Client: The target is an HTH luxR-type domain-containing protein from Ralstonia: MLAERSPLAQLQERLAPHESRVLHLLLTEAAEKQIAEQLGLAISTTHSYITNVYRKFGVRGRAGLMSLWLKEMQNR

The starting antibody Fv, with each chain numbered sequentially, is: VH: QVQLQETGGGLVQPGGSMKISCVTSGFTFSDYWMSWVRQSPGKGLEWVAEINTQLSYGTTYYAPSVKGRFTVSRDDSQNMVYLQMNNLRAEDTGIYYCAQIDSGIWAMDYWGQGTTVTVSS VL: DIVLTQTPLTLPVSPGQRATISCRASQSLDDGDYNYFNWYQQKPGQPPKLLVHAITNLASGVPARFSGSGSGTDFTLTIHPVEPEDFATYYCQQMSDFTVTFGGGTKLEIK

In silico complex, binder last:
Amino acid sequence: MLAERSPLAQLQERLAPHESRVLHLLLTEAAEKQIAEQLGLAISTTHSYITNVYRKFGVRGRAGLMSLWLKEMQNR
Amino acid sequence: QVQLQETGGGLVQPGGSMKISCVTSGFTFSDYWMSWVRQSPGKGLEWVAEINTQLSYGTTYYAPSVKGRFTVSRDDSQNMVYLQMNNLRAEDTGIYYCAQIDSGIWAMDYWGQGTTVTVSS
Amino acid sequence: DIVLTQTPLTLPVSPGQRATISCRASQSLDDGDYNYFNWYQQKPGQPPKLLVHAITNLASGVPARFSGSGSGTDFTLTIHPVEPEDFATYYCQQMSDFTVTFGGGTKLEIK
Repeated sequence: MLAERSPLAQLQERLAPHESRVLHLLLTEAAEKQIAEQLGLAISTTHSYITNVYRKFGVRGRAGLMSLWLKEMQNR
Repeated sequence: QVQLQETGGGLVQPGGSMKISCVTSGFTFSDYWMSWVRQSPGKGLEWVAEINTQLSYGTTYYAPSVKGRFTVSRDDSQNMVYLQMNNLRAEDTGIYYCAQIDSGIWAMDYWGQGTTVTVSS
Repeated sequence: DIVLTQTPLTLPVSPGQRATISCRASQSLDDGDYNYFNWYQQKPGQPPKLLVHAITNLASGVPARFSGSGSGTDFTLTIHPVEPEDFATYYCQQMSDFTVTFGGGTKLEIK
């Protein structure tokens, strides 16, 4: 049967590959333009991936996203 | 069909406490943010509190006017959301609605009928 | 915090006419990633009902005579033509990372 996984692990498994790369850069405070440059993506594509990451994590922006990692650290 | 029903309102003295509840049905409750919004004749609609899904750590957020006095919580096994209200003030009087927030559209998609809380001496 | 200011507070119109309701945000909602801006309709004795989400998108079952527009700090709900069932109070709303705020409401009344 499936092993128990943390909520953050479950949310991350729902990401497409490019969304996972975008997530890691969002957590570094990189600006949207910097993320696009680092991943070799158009700005509009990067924006769509950021939007999908926020939607899948149930947050409305970067501050909310980062707060989930703080909650994970508190549960350790 | 989606249904939300608030219960537990009534008359309470200033400084008192009250807990109100919202029973939900017709949707996968665990997938949705839940919110409390109140309404009074002098203030219109005022957001009170919201609670994220358990997969997002059930993170809670509060309006400044209630922070430290109110606690929102959820029980996904019973499809319920709660609002514990402590140290109540006259300005907390109003109709309290629960609402479903759909993260696909970021709006309060469905609302209950409301329960009335009256804080009066 | 983001304050939403609706104008007018009361809007008298006749059926068949155009109604325009404005909502101004205290700071630009274009900042950050997304336009989390909504409109709600409320009739007496009823809870609010979602009318428009994401500035321009009509909720299910909302007739095409309603339209939303705007950007930055200035947002508008337009009803044309106004029908008898449209007389109600309308609220704008924004959702930020950690807070939600509503406008003060605009009551659409028969002229």

Consultant: Every structure and binding outcome here is a model's prediction, not a measurement.

Client: What does heavy L55A+Y57G do?

Consultant: The starting design has no reliable pose, so these CDR-H2 residues have no contacts to describe. The variant ranks worse. It cannot be placed reliably either, leaving the cause unclear.

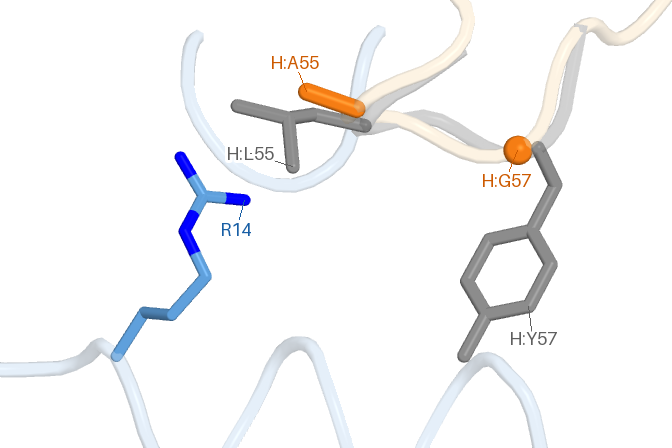
Heavy L55A+Y57G near target Arg14, with old side chains gray, new ones orange and target residues blue. Dashes in these pictures mark polar contacts in a single prediction; a bond that most other predictions lack is treated as absent in the text.

Client: And heavy G104N, in CDR-H3?

Consultant: Gly104 likewise has no defined partner. The mutation is predicted to be neutral, and the pose stays uncertain. The starting design remains the parent, the best design so far.

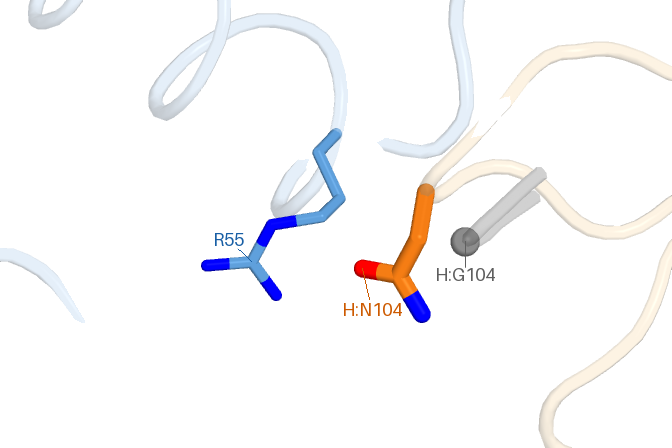
Heavy G104N near target Arg55.

Client: What about light Y34G+S96D?

Consultant: Tyr34 sits in CDR-L1 and Ser96 in CDR-L3, neither with known contacts. This variant ranks better and becomes the parent. A pose emerges in which both new residues hydrogen-bond through their backbones to target Arg60, with Gly34 meeting its main chain. Removing the ring may let CDR-L1 approach, though the two mutations cannot be credited separately.

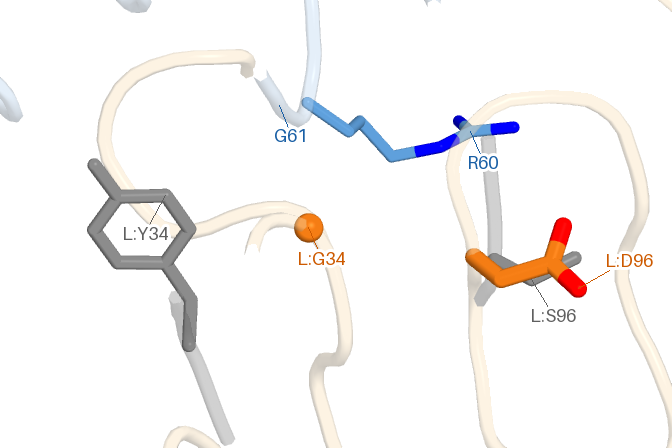
Light Y34G+S96D near target Arg60 and Gly61.

Client: How does light D96W fare?

Consultant: Asp96 makes that backbone bond to target Arg60. With tryptophan, the modelled interaction gets far weaker and the pose becomes uncertain. Tryptophan has the same backbone groups, so the bulky ring may act indirectly, by altering the loop's shape.

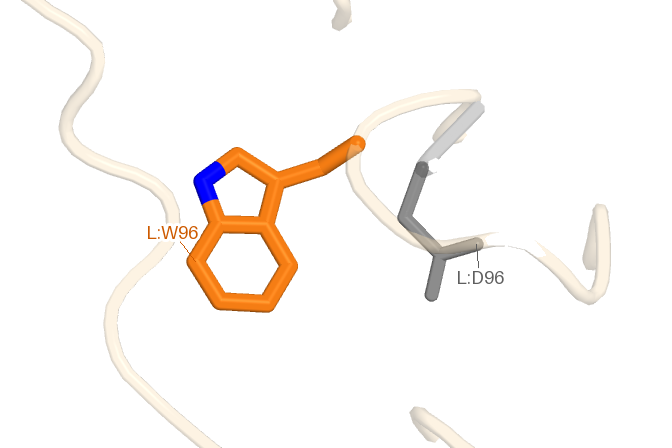
Light D96W, with no target residue near enough to show.

Client: Next is heavy Y57R + light M95F.

Consultant: Heavy Tyr57 lies against target Pro7, Leu8, Lys71 and Glu72, hydrogen-bonding to the last, while light Met95 touches target Arg60. The variant ranks worse and has no dependable pose. Arginine may suit that partly nonpolar patch poorly, or phenylalanine may crowd Arg60.

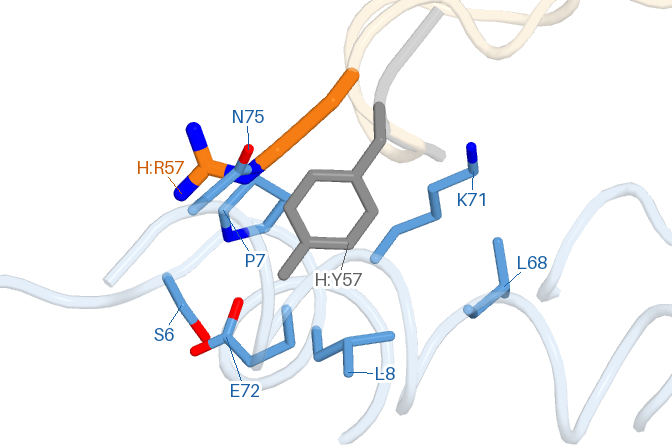
Heavy Y57R among target Pro7, Leu8, Lys71 and Glu72.

Client: What happens with heavy N52A + light D33Y?

Consultant: Heavy Asn52 hydrogen-bonds to the backbone of target Gly58. Light Asp33 bonds to target Tyr54 and the Arg62 backbone, and touches Gly61. The pair ranks about level with the parent, which stays. Ala52 has no lasting contact, and heavy Trp33 loses its hold on Gly58, while light Tyr33 rests against target Tyr54, Arg60 and Gly61. Either the lost bonds are dispensable or the ring's packing offsets them.

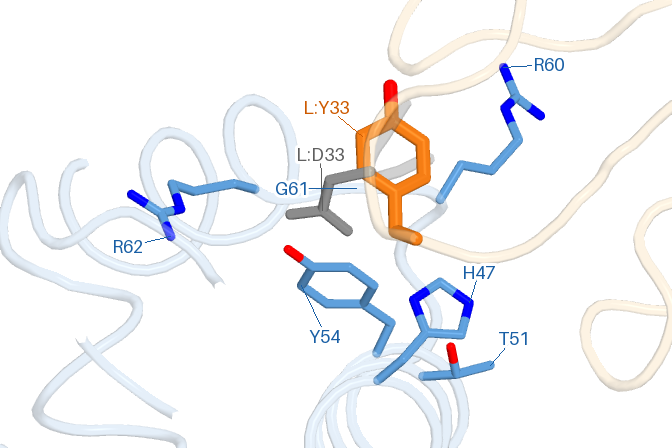
Light D33Y near target Tyr54, Arg60, Gly61 and Arg62.

Client: And heavy E50Q + light D96E?

Consultant: Both residues engage target Arg60, heavy Glu50 by a salt bridge and light Asp96 through its backbone. By the model, the variant is far less likely to bind, and no clear pose remains. Glutamine lacks the charge for a salt bridge, a plausible cause, but the longer side chain at light 96 could also be responsible.

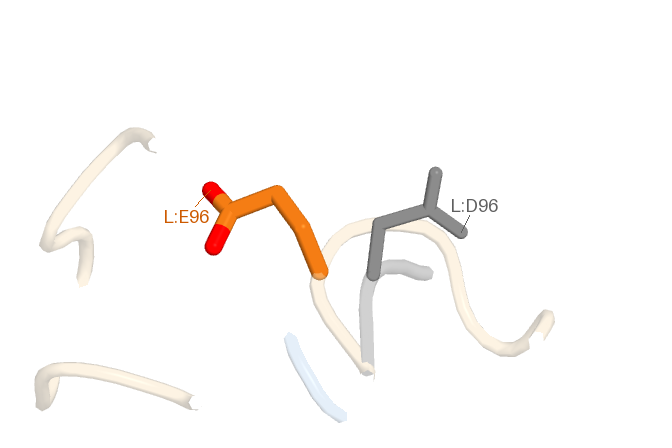
Light D96E, with no target residue in range.

Client: What of heavy Y57E + light M95Q?

Consultant: These replace the ring beside target Pro7 and Leu8 and the methionine against target Arg60. The variant ranks far worse and cannot be placed with confidence. Both mutations make a packing side chain more polar, and glutamate may also repel target Glu72.

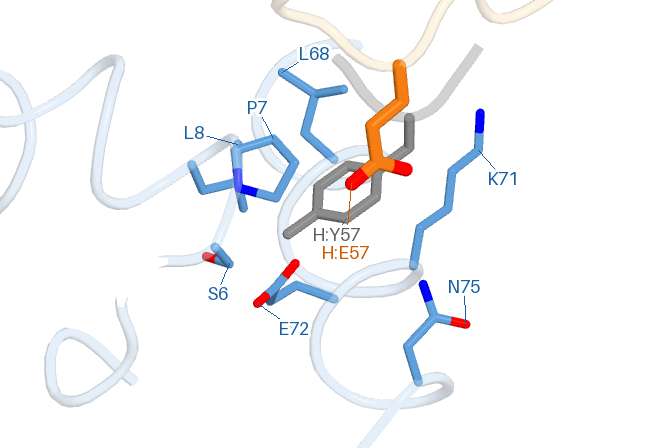
Heavy Y57E among target Pro7, Leu8, Lys71 and Glu72.

Client: How about heavy S56I?

Consultant: Ser56 hydrogen-bonds to the backbone of target Phe57. The mutation is predicted to be neutral and is not kept. Isoleucine trades that bond for packing against target Phe57 and Leu68, while heavy Asn52 loses its bond to target Gly58. Gains and losses seem to cancel.

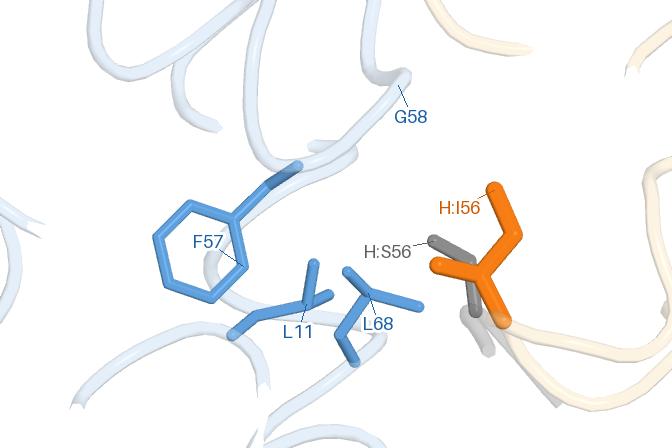
Heavy S56I near target Leu11, Phe57, Gly58 and Leu68.

Client: What does light D96Q do?

Consultant: Again, Asp96 bonds to target Arg60 through its backbone. Glutamine is predicted to be strongly deleterious, leaving no trustworthy pose. The contacts do not explain this, but every longer replacement so far has fared badly, so the short aspartate may support the loop's conformation.

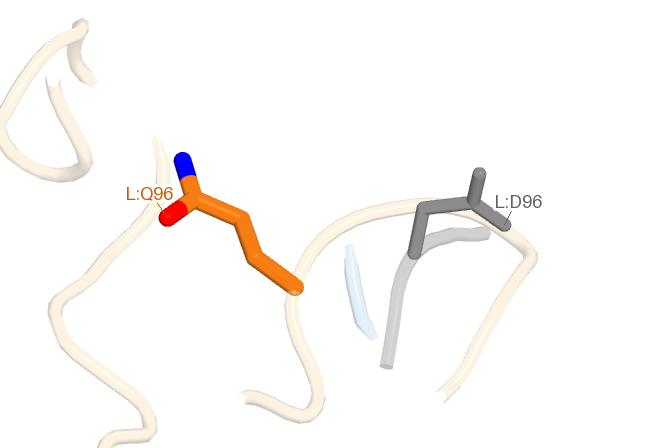
Light D96Q, with no target residue close enough to draw.

Client: And light G34A+F98S?

Consultant: Gly34 pairs backbone to backbone with target Arg60, and Phe98 covers target Ala63 and Gly64. The modelled interaction gets weaker, and the pose is unresolved. A methyl group may hinder glycine's close approach, or serine may be too small to cover that helix surface.

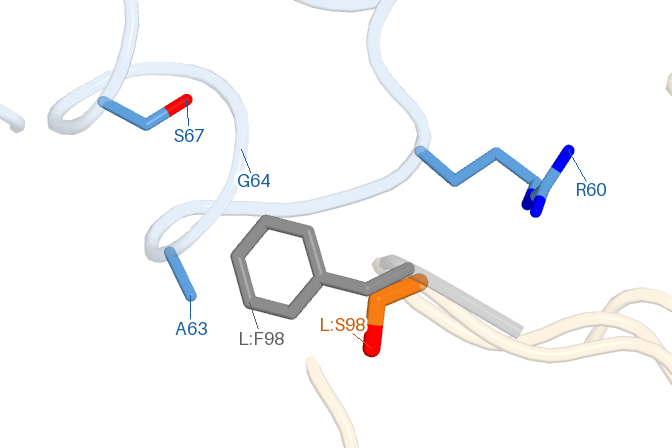
Light F98S near target Arg60, Ala63, Gly64 and Ser67.

Client: What about heavy W33L, in CDR-H1?

Consultant: Trp33 touches target Gly58 and hydrogen-bonds to its backbone. The variant ranks far better and is the new parent. Leucine gives up the bond but keeps the packing. Heavy Asn52 now also presses against Gly58, heavy Ser56 reaches target Leu68, and heavy Ser103 bonds to the backbone of target Arg55. The smaller side chain probably lets neighbouring loops settle closer.

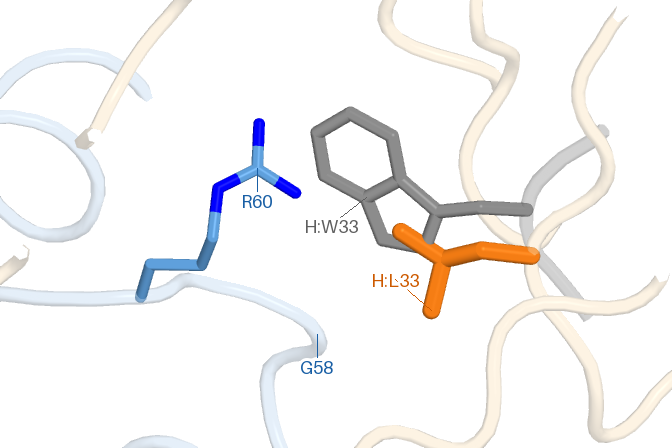
Heavy W33L near target Gly58 and Arg60.

Client: How does heavy T59Y+W106Y compare?

Consultant: Thr59 touches target Lys71, and Trp106 in CDR-H3 lies along target Gly58, Val59 and Arg60. The modelled interaction becomes much weaker. Yet Tyr59 reaches target Ser67, Leu68 and Lys71, and Tyr106 bonds to the backbones of target Tyr54 and Val59. Those gains may not repay the loss of tryptophan's broad face and of a bond from light Tyr36 to the Arg60 backbone.

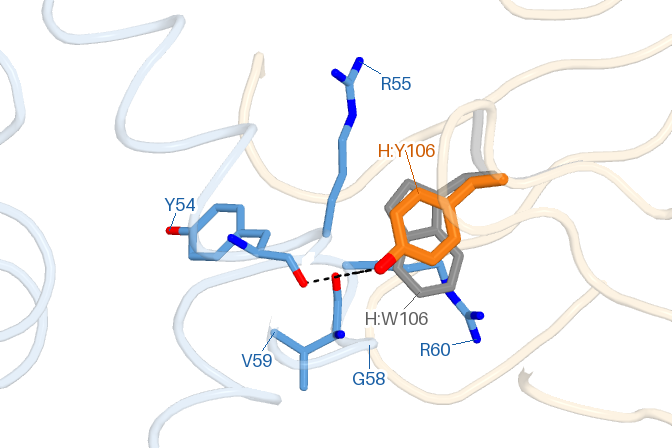
Heavy W106Y near target Tyr54, Arg55, Gly58, Val59 and Arg60.

Client: And heavy N52D?

Consultant: Asn52 sits against target Gly58 and bonds to its backbone. The mutation is predicted to be highly deleterious. Aspartate only grazes Gly58, and heavy Ser103 loses its packing against target Arg55. Since alanine was tolerated in an earlier pair, the likely problem is a negative charge near backbone carbonyls, more than the missing bond.

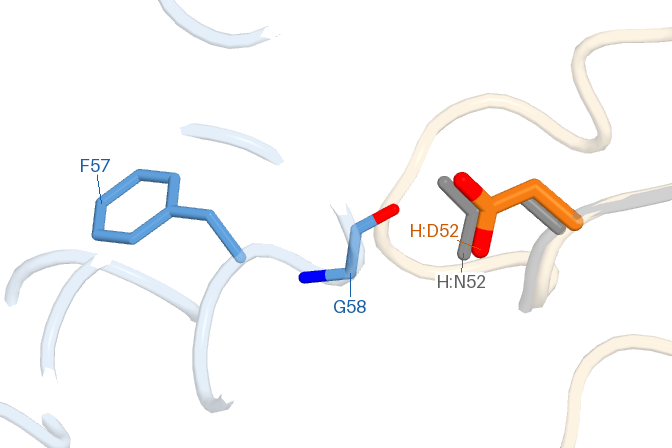
Heavy N52D near target Phe57 and Gly58.

Client: What comes of light D97A+F98Y?

Consultant: Asp97 bonds to the backbones of target Gly61 and Gly64 and touches Ala63, while Phe98 covers Ala63 and Gly64. This variant ranks worse. Ala97 merely brushes target Arg60, and Tyr98 keeps only Ala63. Exposed backbone NH groups at the start of a helix suit a carboxylate, so its removal may be the cost, although tyrosine could contribute.

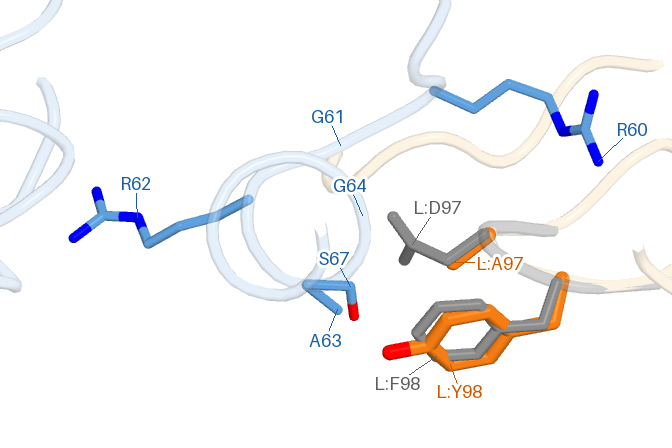
Light D97A+F98Y near target Arg60, Gly61, Ala63 and Gly64.

Client: What about heavy Y57L + light D97E?

Consultant: Heavy Tyr57 still contacts target Pro7, Leu8, Lys71 and Glu72, and light Asp97 holds the start of that helix. The model makes this variant more likely to bind, and it becomes the parent. Leu57 loses the Glu72 hydrogen bond but keeps the packing, adds target Leu68 and bonds through its backbone to Lys71. Glu97 bonds to the backbones of target Ala63 and Gly64, and through its own to Arg60. Closer nonpolar fit, longer reach or both may account for the gain.

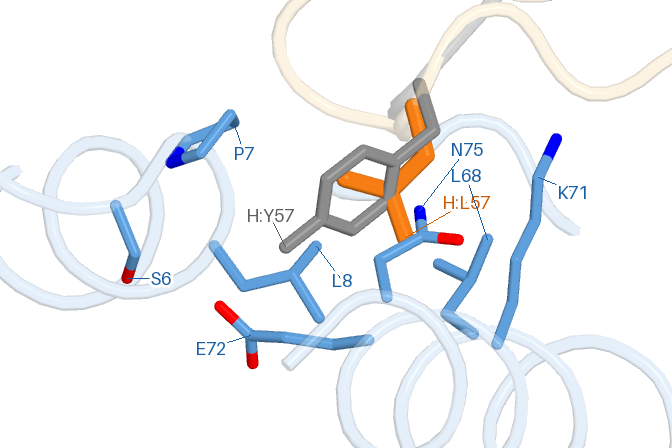
Heavy Y57L among target Pro7, Leu8, Leu68, Lys71 and Glu72.

Client: And heavy L57R + light E97S?

Consultant: Heavy Leu57 occupies the patch around target Leu8 and Leu68, and light Glu97 bonds to target Ala63 and Gly64. The pair ranks far worse. Arg57 forms a salt bridge with target Glu72 but leaves Pro7, Leu68 and Lys71, while Ser97 makes only glancing contact. The salt bridge apparently cannot replace the lost packing and hydrogen bonds.

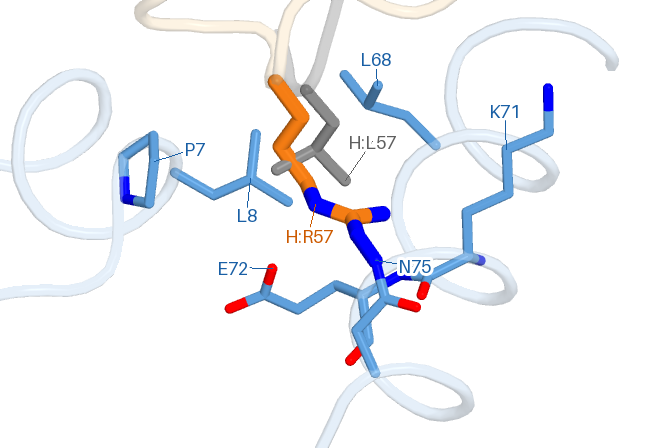
Heavy L57R near target Leu8, Leu68, Glu72 and Asn75.

Client: What does heavy L57G+S103T do?

Consultant: Leu57 fills the same patch, and Ser103 touches target Arg55 and bonds to its backbone. The modelled interaction gets far weaker. Gly57 scarcely reaches target Pro7, and Thr103 stays against Arg55 without the bond. The emptied patch probably matters, but the two losses cannot be separated.

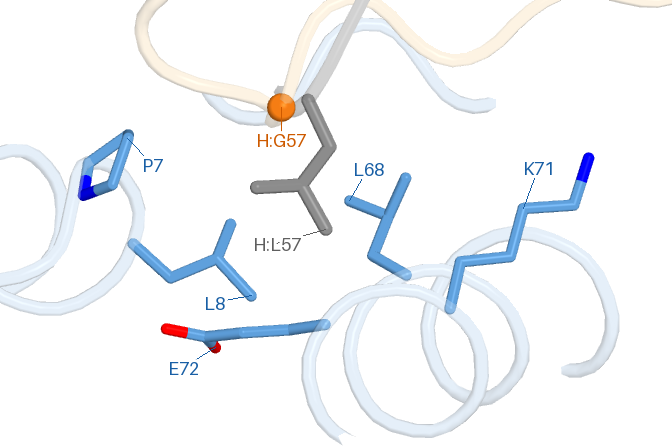
Heavy L57G among target Pro7, Leu8, Leu68, Lys71 and Glu72.

Client: Which design comes out best overall?

Consultant: The one carrying heavy W33L+Y57L and light Y34G+S96D+D97E. It ranks far better than the start and has a confidently predicted interface: VH: QVQLQETGGGLVQPGGSMKISCVTSGFTFSDYLMSWVRQSPGKGLEWVAEINTQLSLGTTYYAPSVKGRFTVSRDDSQNMVYLQMNNLRAEDTGIYYCAQIDSGIWAMDYWGQGTTVTVSS VL: DIVLTQTPLTLPVSPGQRATISCRASQSLDDGDGNYFNWYQQKPGQPPKLLVHAITNLASGVPARFSGSGSGTDFTLTIHPVEPEDFATYYCQQMDEFTVTFGGGTKLEIK

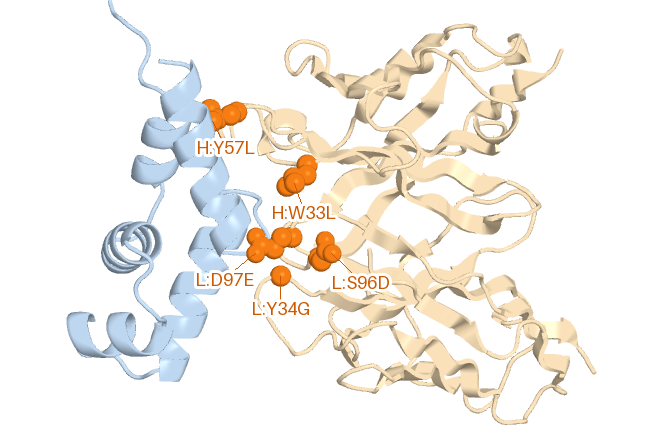
The final complex, with the target pale blue, the binder pale orange and side chains that differ from the start as orange spheres.

Client: So what does this target want from a binder?

Consultant: The predictions favor a close grip on the target loop from Gly58 to Gly61, above all Arg60. That arginine takes a salt bridge from heavy Glu50, packing from heavy Trp106 and light Tyr36 and Met95, and hydrogen bonds from the backbones of light Gly34, Asp96 and Glu97. Compact residues appear to help here: leucine over tryptophan at heavy 33, aspartate at light 96 and probably glycine at light 34.

On the target's helices, the predictions favor a hydrophobic side chain at heavy 57 against Pro7, Leu8 and Leu68, and a carboxylate at light 97 with phenylalanine at light 98 against Ala63 and Gly64, though this evidence comes from paired mutations. Heavy 56 and light 33 look more tolerant.

They argue against a negative charge at heavy 52 and longer side chains at light 96. Less certainly, they also disfavor charge or glycine at heavy 57, neutralizing heavy Glu50 and shrinking heavy Trp106.